The target is a DUF448 domain-containing protein from Lawsonella.

Target sequence: MAICKVHRPTRMCIVTREKRECAALWRFVSRTNAGGTELVFDPQAVLPGRGAWILSDQHVYELALQRRSFQRALRVQGMLNTDAATQAVSEWCSTLDEEVHSYE

Starting nanobody, numbered sequentially along its chain: EVQLVESGGGLVQPGGSLRLSCAASRFNFSVYYMYWVRQAPGKGLEWVSEISSDGGTTKYPDSVKGRFTISRDNAKNTLYLQMNSLRPEDTAVYYCAAGFFSDAEQILRTGSYYRGQGTLVTVSS

Predicted structure:
């Protein structure tokens, strides 16, 4: 949907079931290749495909893994490999913490 | 790993005021709905305020509405509760909580929140 400048897009967090502005959320997509289906962290919301959104917090991400929320939201049949996404989220949070600390 | 540390509790006379603070760390404070909940001696947990992640929406139960004001400073990762016109029935341990839902009663019912160790408020003449 085309969104005008005065309307901020919202999405539902698949863990909390609350709608939030996309700026407060992280997006994830799935990618299927010959080796199977993997979860891909898309913090800039630029990758094509069906997205799953969560609050932009590592603890919510971990709960989504525990509850298998990504499999349901992305309609993944079978196994979903989350290793790369988990590492990417961890690295994103570590980099963000360092940048915030540097400005204080 | 989530840290919530409450402060500002103490002994105060009826009609008095206190300001509670909650320092948050090790999670993304700015995207959570935040809550104050309290537990009076021998009672269960009761929510007393809710604030949305950006601070734009606040809610209070009738028992404290008009007397308590919740606020947050996302730049400082800090939650506040201004308590005015305090009454003996406000005596409780007050907890700062980060909830997974925007419904205070749902987070208490399901246990879907983090909370700190609490700060004691005693209102006594």
């Amino acid at each position: 949907m085309a969104i005008c400048k005065v309307h901020r897009p919202t999405r539902m967090c698949i863990v909390t079931r609350e709608k939030r502005e996309c700026a407060a959320l992280w997006r994830f997509v799935s990618r299927t290749n010959a080796g199977g289906t993997e979860l891909v962290f898309d913090p800039q919301a630029v990758l094509p495909g069906r997205g799953a959104w969560i609050l932009s917090d590592q603890h919510v991400y971990e709960l989504a893994l525990q509850r298998r929320s990504f499999q349901r939201a992305l309609r993944v049949q079978g196994m979903l490999n989350t290793d790369a996404a988990t590492q990417a989220v961890s690295e994103w949070c570590s980099t963000l913490d360092e940048e915030v600390h540097s400005y204080e | 790993e989530v840290q919530l540390v409450e402060s500002g509790g103490g002994l105060v006379q009826p009609g008095g005021s206190l300001r509670l603070s909650c320092a948050a760390s090790r999670f993304n404070f700015s995207v959570y709905y935040m809550y104050w909940v309290r537990q009076a001696p021998g009672k269960g947990l009761e929510w007393v305020s809710e604030i949305s992640s950006d601070g734009g929406t606040t809610k209070y139960p009738d028992s404290v509405k008009g007397r308590f004001t919740i606020s947050r400073d996302n730049a400082k990762n800090t939650l506040y509760l201004q308590m005015n016109s305090l009454r003996p029935e406000d005596t409780a341990v007050y907890y700062c909580a980060a909830g997974f839902f925007s419904d205070a009663e749902q987070i208490l019912r399901t246990g879907s929140y983090y909370r700190g160790q609490g700060t004691l408020v005693t209102v006594s003449s």

All structures and binding outcomes here are computed, not measured.

## Mutant 1

The starting design, our first template, has no reliable placement on the target. What happens when its CDR1 loop takes R26->H and N28->R?

Result: The mutant is a poorer predicted binder, so the template stays. It has no reliable placement either, leaving no contacts to explain the decline.

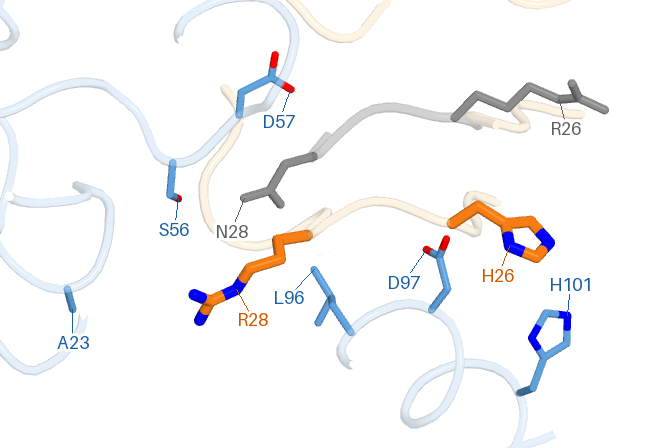
R26->H and N28->R near target A23, S56, D57, L96, D97 and H101, with old side chains gray, new ones orange and target residues blue. The close-ups each come from a single predicted structure, whose polar contacts are dashed; the text counts only contacts that most of the models share.

## Mutant 2

Binder S102, in CDR3, has no identifiable partner. What does removing its side chain with S102->G do?

Result: It gives a poorer predicted binder, still without a settled pose. Glycine may loosen the loop, though no contacts confirm this.

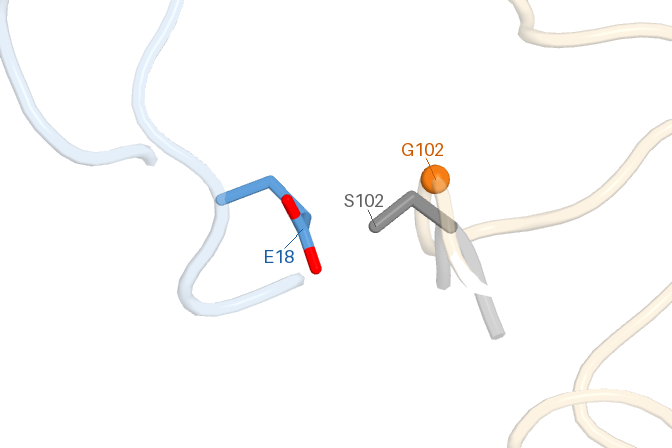
S102->G beside target E18.

## Mutant 3

Two CDR1 tyrosines also have no assignable contacts. How does the design fare with smaller polar amides, Y32->N and Y33->Q?

Result: This too is a poorer predicted binder. Losing aromatic surface may matter, but the pose remains uncertain and the two effects cannot be separated.

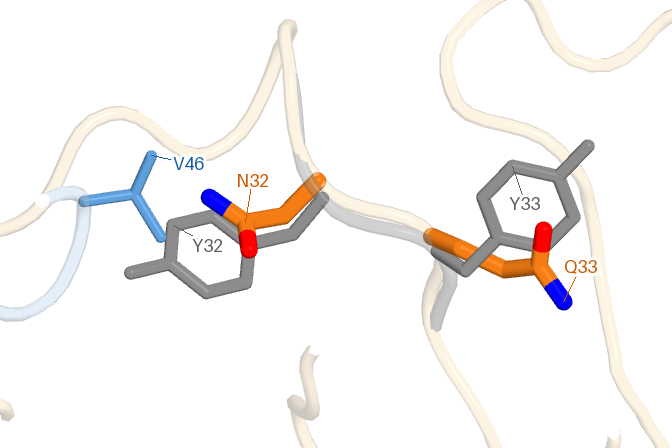
Y32->N and Y33->Q with target V46, the old binder laid onto the new pose.

## Mutant 4

What if two other aromatic residues without known partners become leucine, F27->L in CDR1 and Y114->L in CDR3?

Result: The pair makes a better predicted binder, which becomes the template. A credible pose emerges, with binder L27 grazing target D57 and binder L114 resting against H59 in a target helix. Smaller side chains may help the loops settle, but neither substitution can take sole credit.

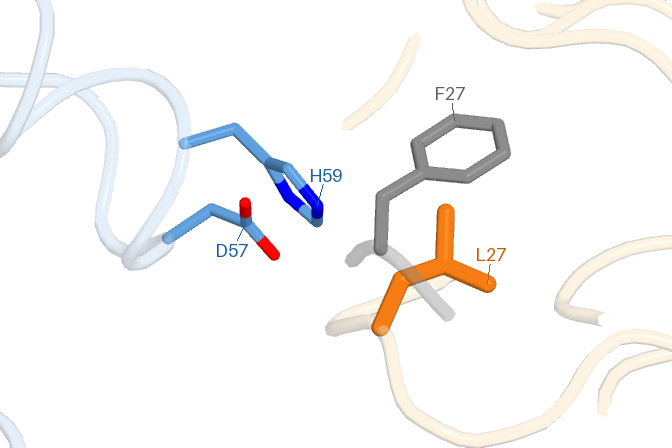
F27->L near target D57 and H59.

## Mutant 5

Binder L27 grazes target D57, while F100 in CDR3 lies against target V60. What follows from combining the reversal L27->F with F100->V?

Result: A far poorer predicted binder follows, and the pose becomes unreliable. Added bulk at 27, lost ring packing at 100, or both could be responsible.

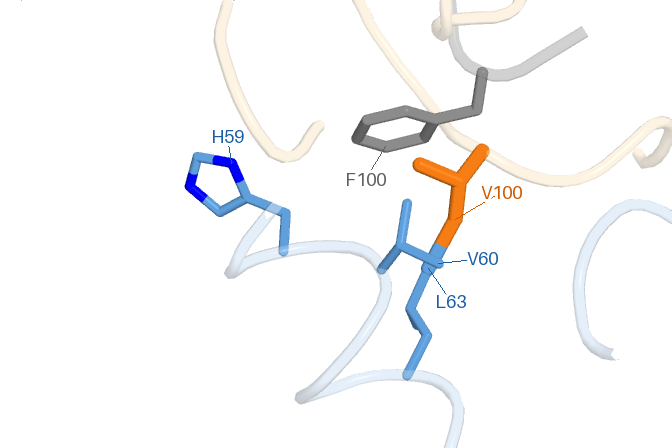
F100->V near target H59, V60 and L63.

## Mutant 6

Binder L114 rests against target H59. What does restoring tyrosine, L114->Y, do on its own?

Result: The mutant is a poorer predicted binder with no dependable pose. In this template, leucine may be easier to accommodate beside the target helix.

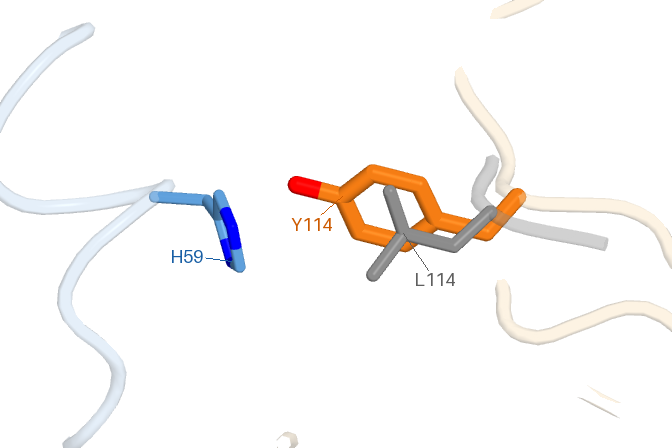
L114->Y beside target H59.

## Mutant 7

Binder R26 only brushes target H59. How does trading its positive charge for an aromatic ring, R26->Y, turn out?

Result: Tyrosine yields a poorer predicted binder that cannot be placed with confidence. The arginine's faint contact does little to explain this.

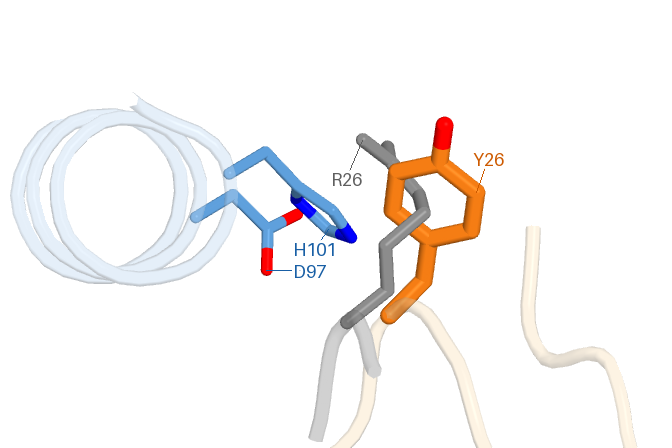
R26->Y near target D97 and H101.

## Mutant 8

Binder Y33 has no consistent target contact, and binder F100 leans on target V60. What if both shrink, through Y33->S and F100->V?

Result: The mutant is a far poorer predicted binder and loses its defined pose. Y33 might support the binder's own loops, but its effect is entangled with the change at 100.

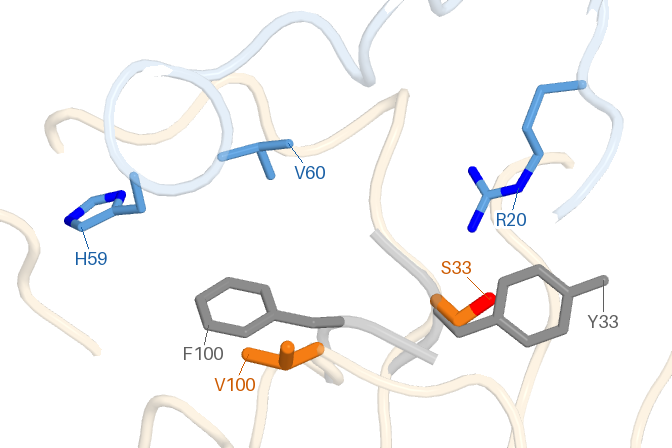
Y33->S and F100->V with target R20, H59 and V60, the mutant laid onto the template's pose.

## Mutant 9

Binder R26 brushes target H59, and binder S102 hydrogen-bonds to target E18 through both backbone and side chain. What do two lysines, R26->K and S102->K, bring?

Result: They bring a far poorer predicted binder with no trustworthy pose. Although lysine complements glutamate in charge, it may be too long to reproduce serine's close hydrogen bonds. The substitution at 26 may also contribute.

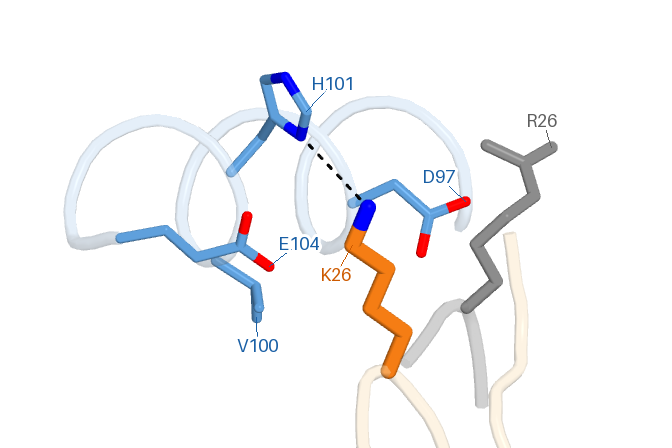
R26->K near target D97, V100, H101 and E104.

## Mutant 10

In CDR3, G99 makes no lasting target contact and F100 sits against target V60. What comes of G99->S together with F100->V?

Result: This is a better predicted binder and the new template. Binder V100 nestles against target T16 and L55, while S99 has no regular partner. Binder V31 loses its packing with target A24, and binder S102 its hydrogen bonds to target E18.

F100->V also appears in two far poorer predicted binders, so context seems decisive. Serine may shape the loop to suit valine, or the earlier companion substitutions may have caused those losses.

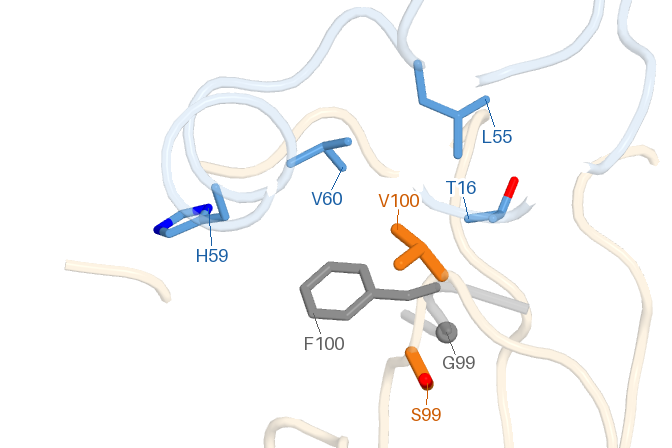
G99->S and F100->V near target T16, L55, H59 and V60.

## Mutant 11

Binder L27 lightly touches target D57. Its neighbour N28 hydrogen-bonds to the backbone and side chain of target S56, and meets D57 through packing and a backbone hydrogen bond. How do L27->Y and N28->H fare?

Result: The predicted binder is far poorer, with no clear pose. Asparagine's compact amide can both donate and accept hydrogen bonds, and probably fits this target loop better than histidine does. Tyrosine at 27 could add crowding.

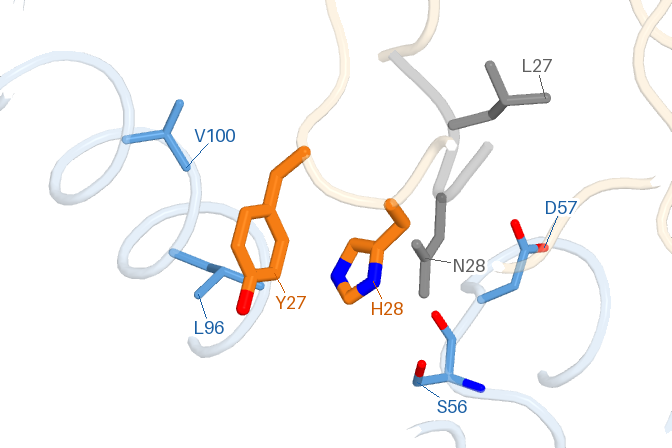
L27->Y and N28->H near target S56, D57, L96 and V100.

## Mutant 12

In the current template, binder L114 has no persistent target contact. What does L114->Y do here?

Result: It produces a far better predicted binder, which is carried forward as the template. Y114 packs against target H59, and the backbone of binder R26 gains a hydrogen bond to that same histidine.

The identical substitution gives a poorer predicted binder in mutant 6, and only positions 99 and 100 differ between the two backgrounds. Those changes plausibly leave room for the tyrosine ring to meet the histidine.

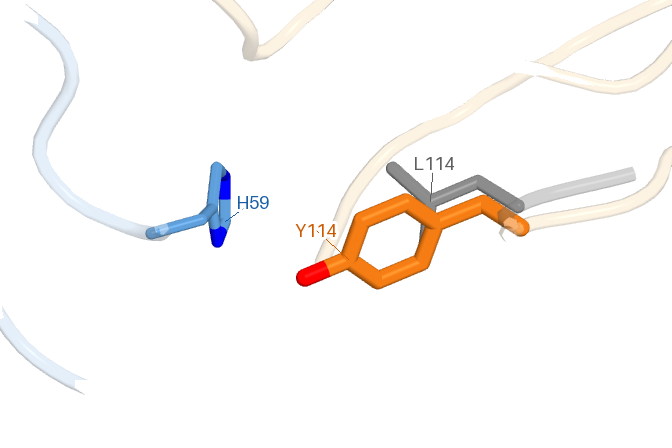
L114->Y shown with target H59.

## Mutant 13

Binder L27 skims target D57 and H59, while binder N28 keeps its hydrogen bonds to target S56 and D57. What is the effect of L27->R with N28->T?

Result: The mutant is a far poorer predicted binder, and its pose shifts. R27 forms a salt bridge with target D97, hydrogen-bonds to the backbone of target C93, and packs against C93 and L96. T28 merely grazes target A23 and S56.

Binder V31, V100 and Y114 gain contacts with target A24, D57 and H59, respectively. However, binder V2 and R26 let go of H59, and binder V100 leaves target T16. The new contacts apparently cannot repay these losses and that of the N28 network.

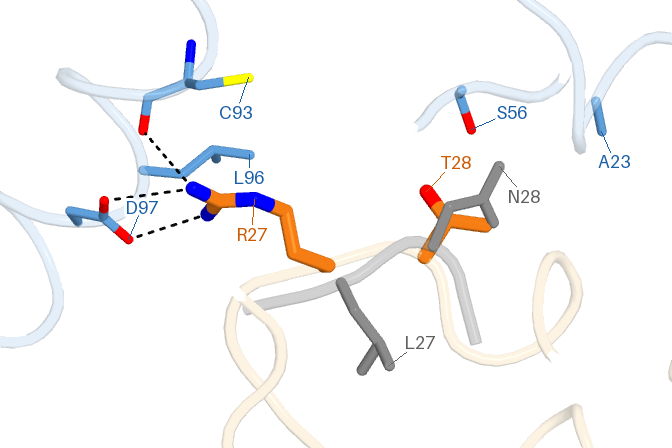
L27->R and N28->T with target A23, S56, C93, L96 and D97, the old binder laid onto the new pose.

## Mutant 14

Binder Y32 hydrogen-bonds to and lies against target D57, and binder Y114 rests on target H59. Where do Y32->K and Y114->Q lead?

Result: They lead to a far poorer predicted binder that lacks a reliable placement. Flexible polar side chains probably cannot replace the rings' packing surfaces, although either substitution could account for most of the loss.

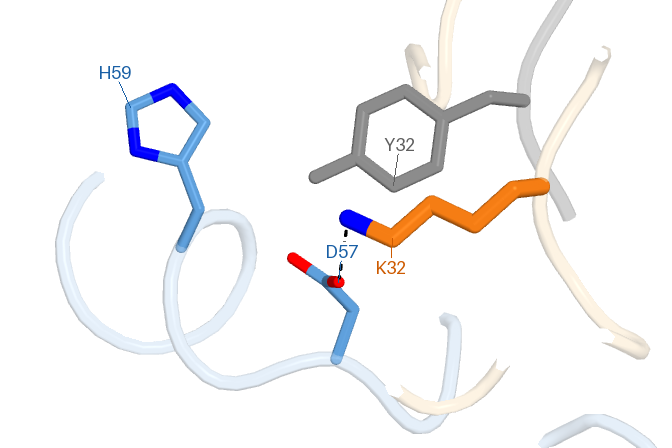
Y32->K near target D57 and H59.

## Mutant 15

Binder R26 hydrogen-bonds to target H59 through its backbone. Does changing the side chain, R26->T, matter?

Result: Threonine makes a far poorer predicted binder and holds no stable target contact. Its branching close to the main chain may alter the backbone's shape. Every mutant replacing R26 fares worse, suggesting that arginine itself helps position this loop.

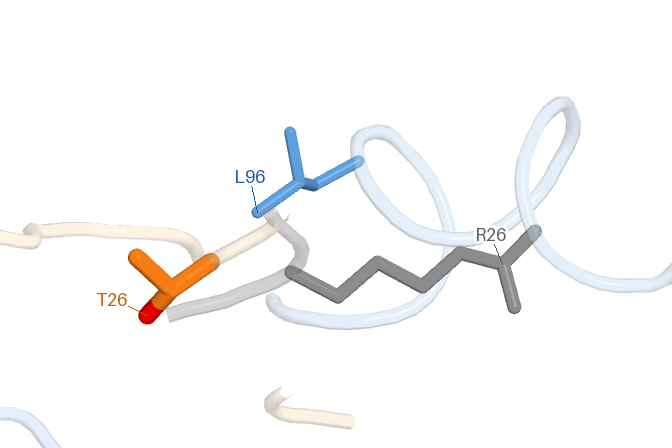
R26->T with target L96, the old binder laid onto the new pose.

## Mutant 16

Binder V100 packs among target T16, L55 and V60, and binder Y114 against target H59. What happens with V100->A and Y114->I?

Result: The outcome is a far poorer predicted binder. Both new residues only skim those partners. Binder R26 loses its hydrogen bond to H59, and binder N28 and V31 lose their packing with target D57 and L55, respectively. Hydrophobicity seems insufficient when side chains are too small to fill the space.

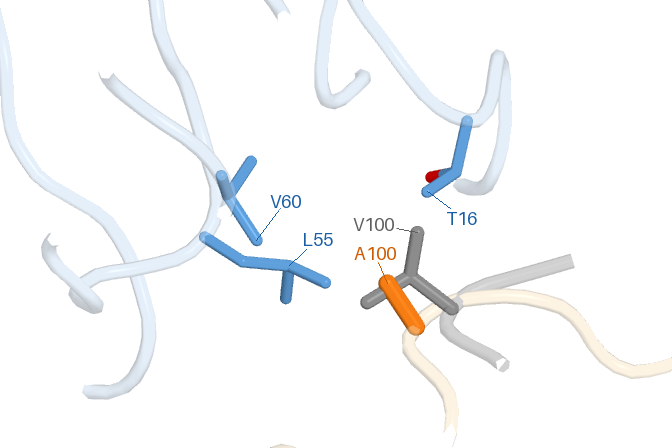
V100->A near target T16, L55 and V60.

## What the target wants

Mutant 12 is the best design overall and a far better predicted binder than the start. It carries F27->L, G99->S and F100->V, and its interface is modelled with moderate confidence.

Final sequence: EVQLVESGGGLVQPGGSLRLSCAASRLNFSVYYMYWVRQAPGKGLEWVSEISSDGGTTKYPDSVKGRFTISRDNAKNTLYLQMNSLRPEDTAVYYCAASVFSDAEQILRTGSYYRGQGTLVTVSS

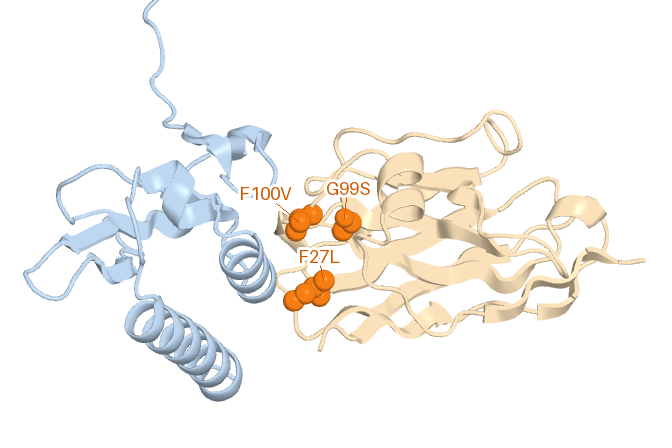
The whole final complex, with the target pale blue, the binder pale orange and side chains that differ from the start as orange spheres.

The predictions favor hydrogen-bonding side chains facing the target's S56 and D57 loop: a compact amide at binder 28 and tyrosine at 32, with leucine alongside at 27. At target H59, they favor an aromatic ring at binder 114, packing from framework V2, and arginine at 26, whose backbone supplies a hydrogen bond.

In CDR3, they favor hydrophobic packing next to S99, with V100 against target T16, L55 and V60, and F101 against target T16 and L63. Binder V31 also packs against L55, while binder Y33 and S53 hydrogen-bond to target E18 and R20, respectively. Binder V2, V31, S53 and F101 are never varied, so their roles rest on modelled contacts alone.

The predictions disfavor replacing binder R26, as well as paired substitutions that disturb N28, remove the interface tyrosines or shrink V100 to alanine. Preferences also depend on neighbours: tyrosine is favored over leucine at 114 with S99 and V100 in place, but not with G99 and F100.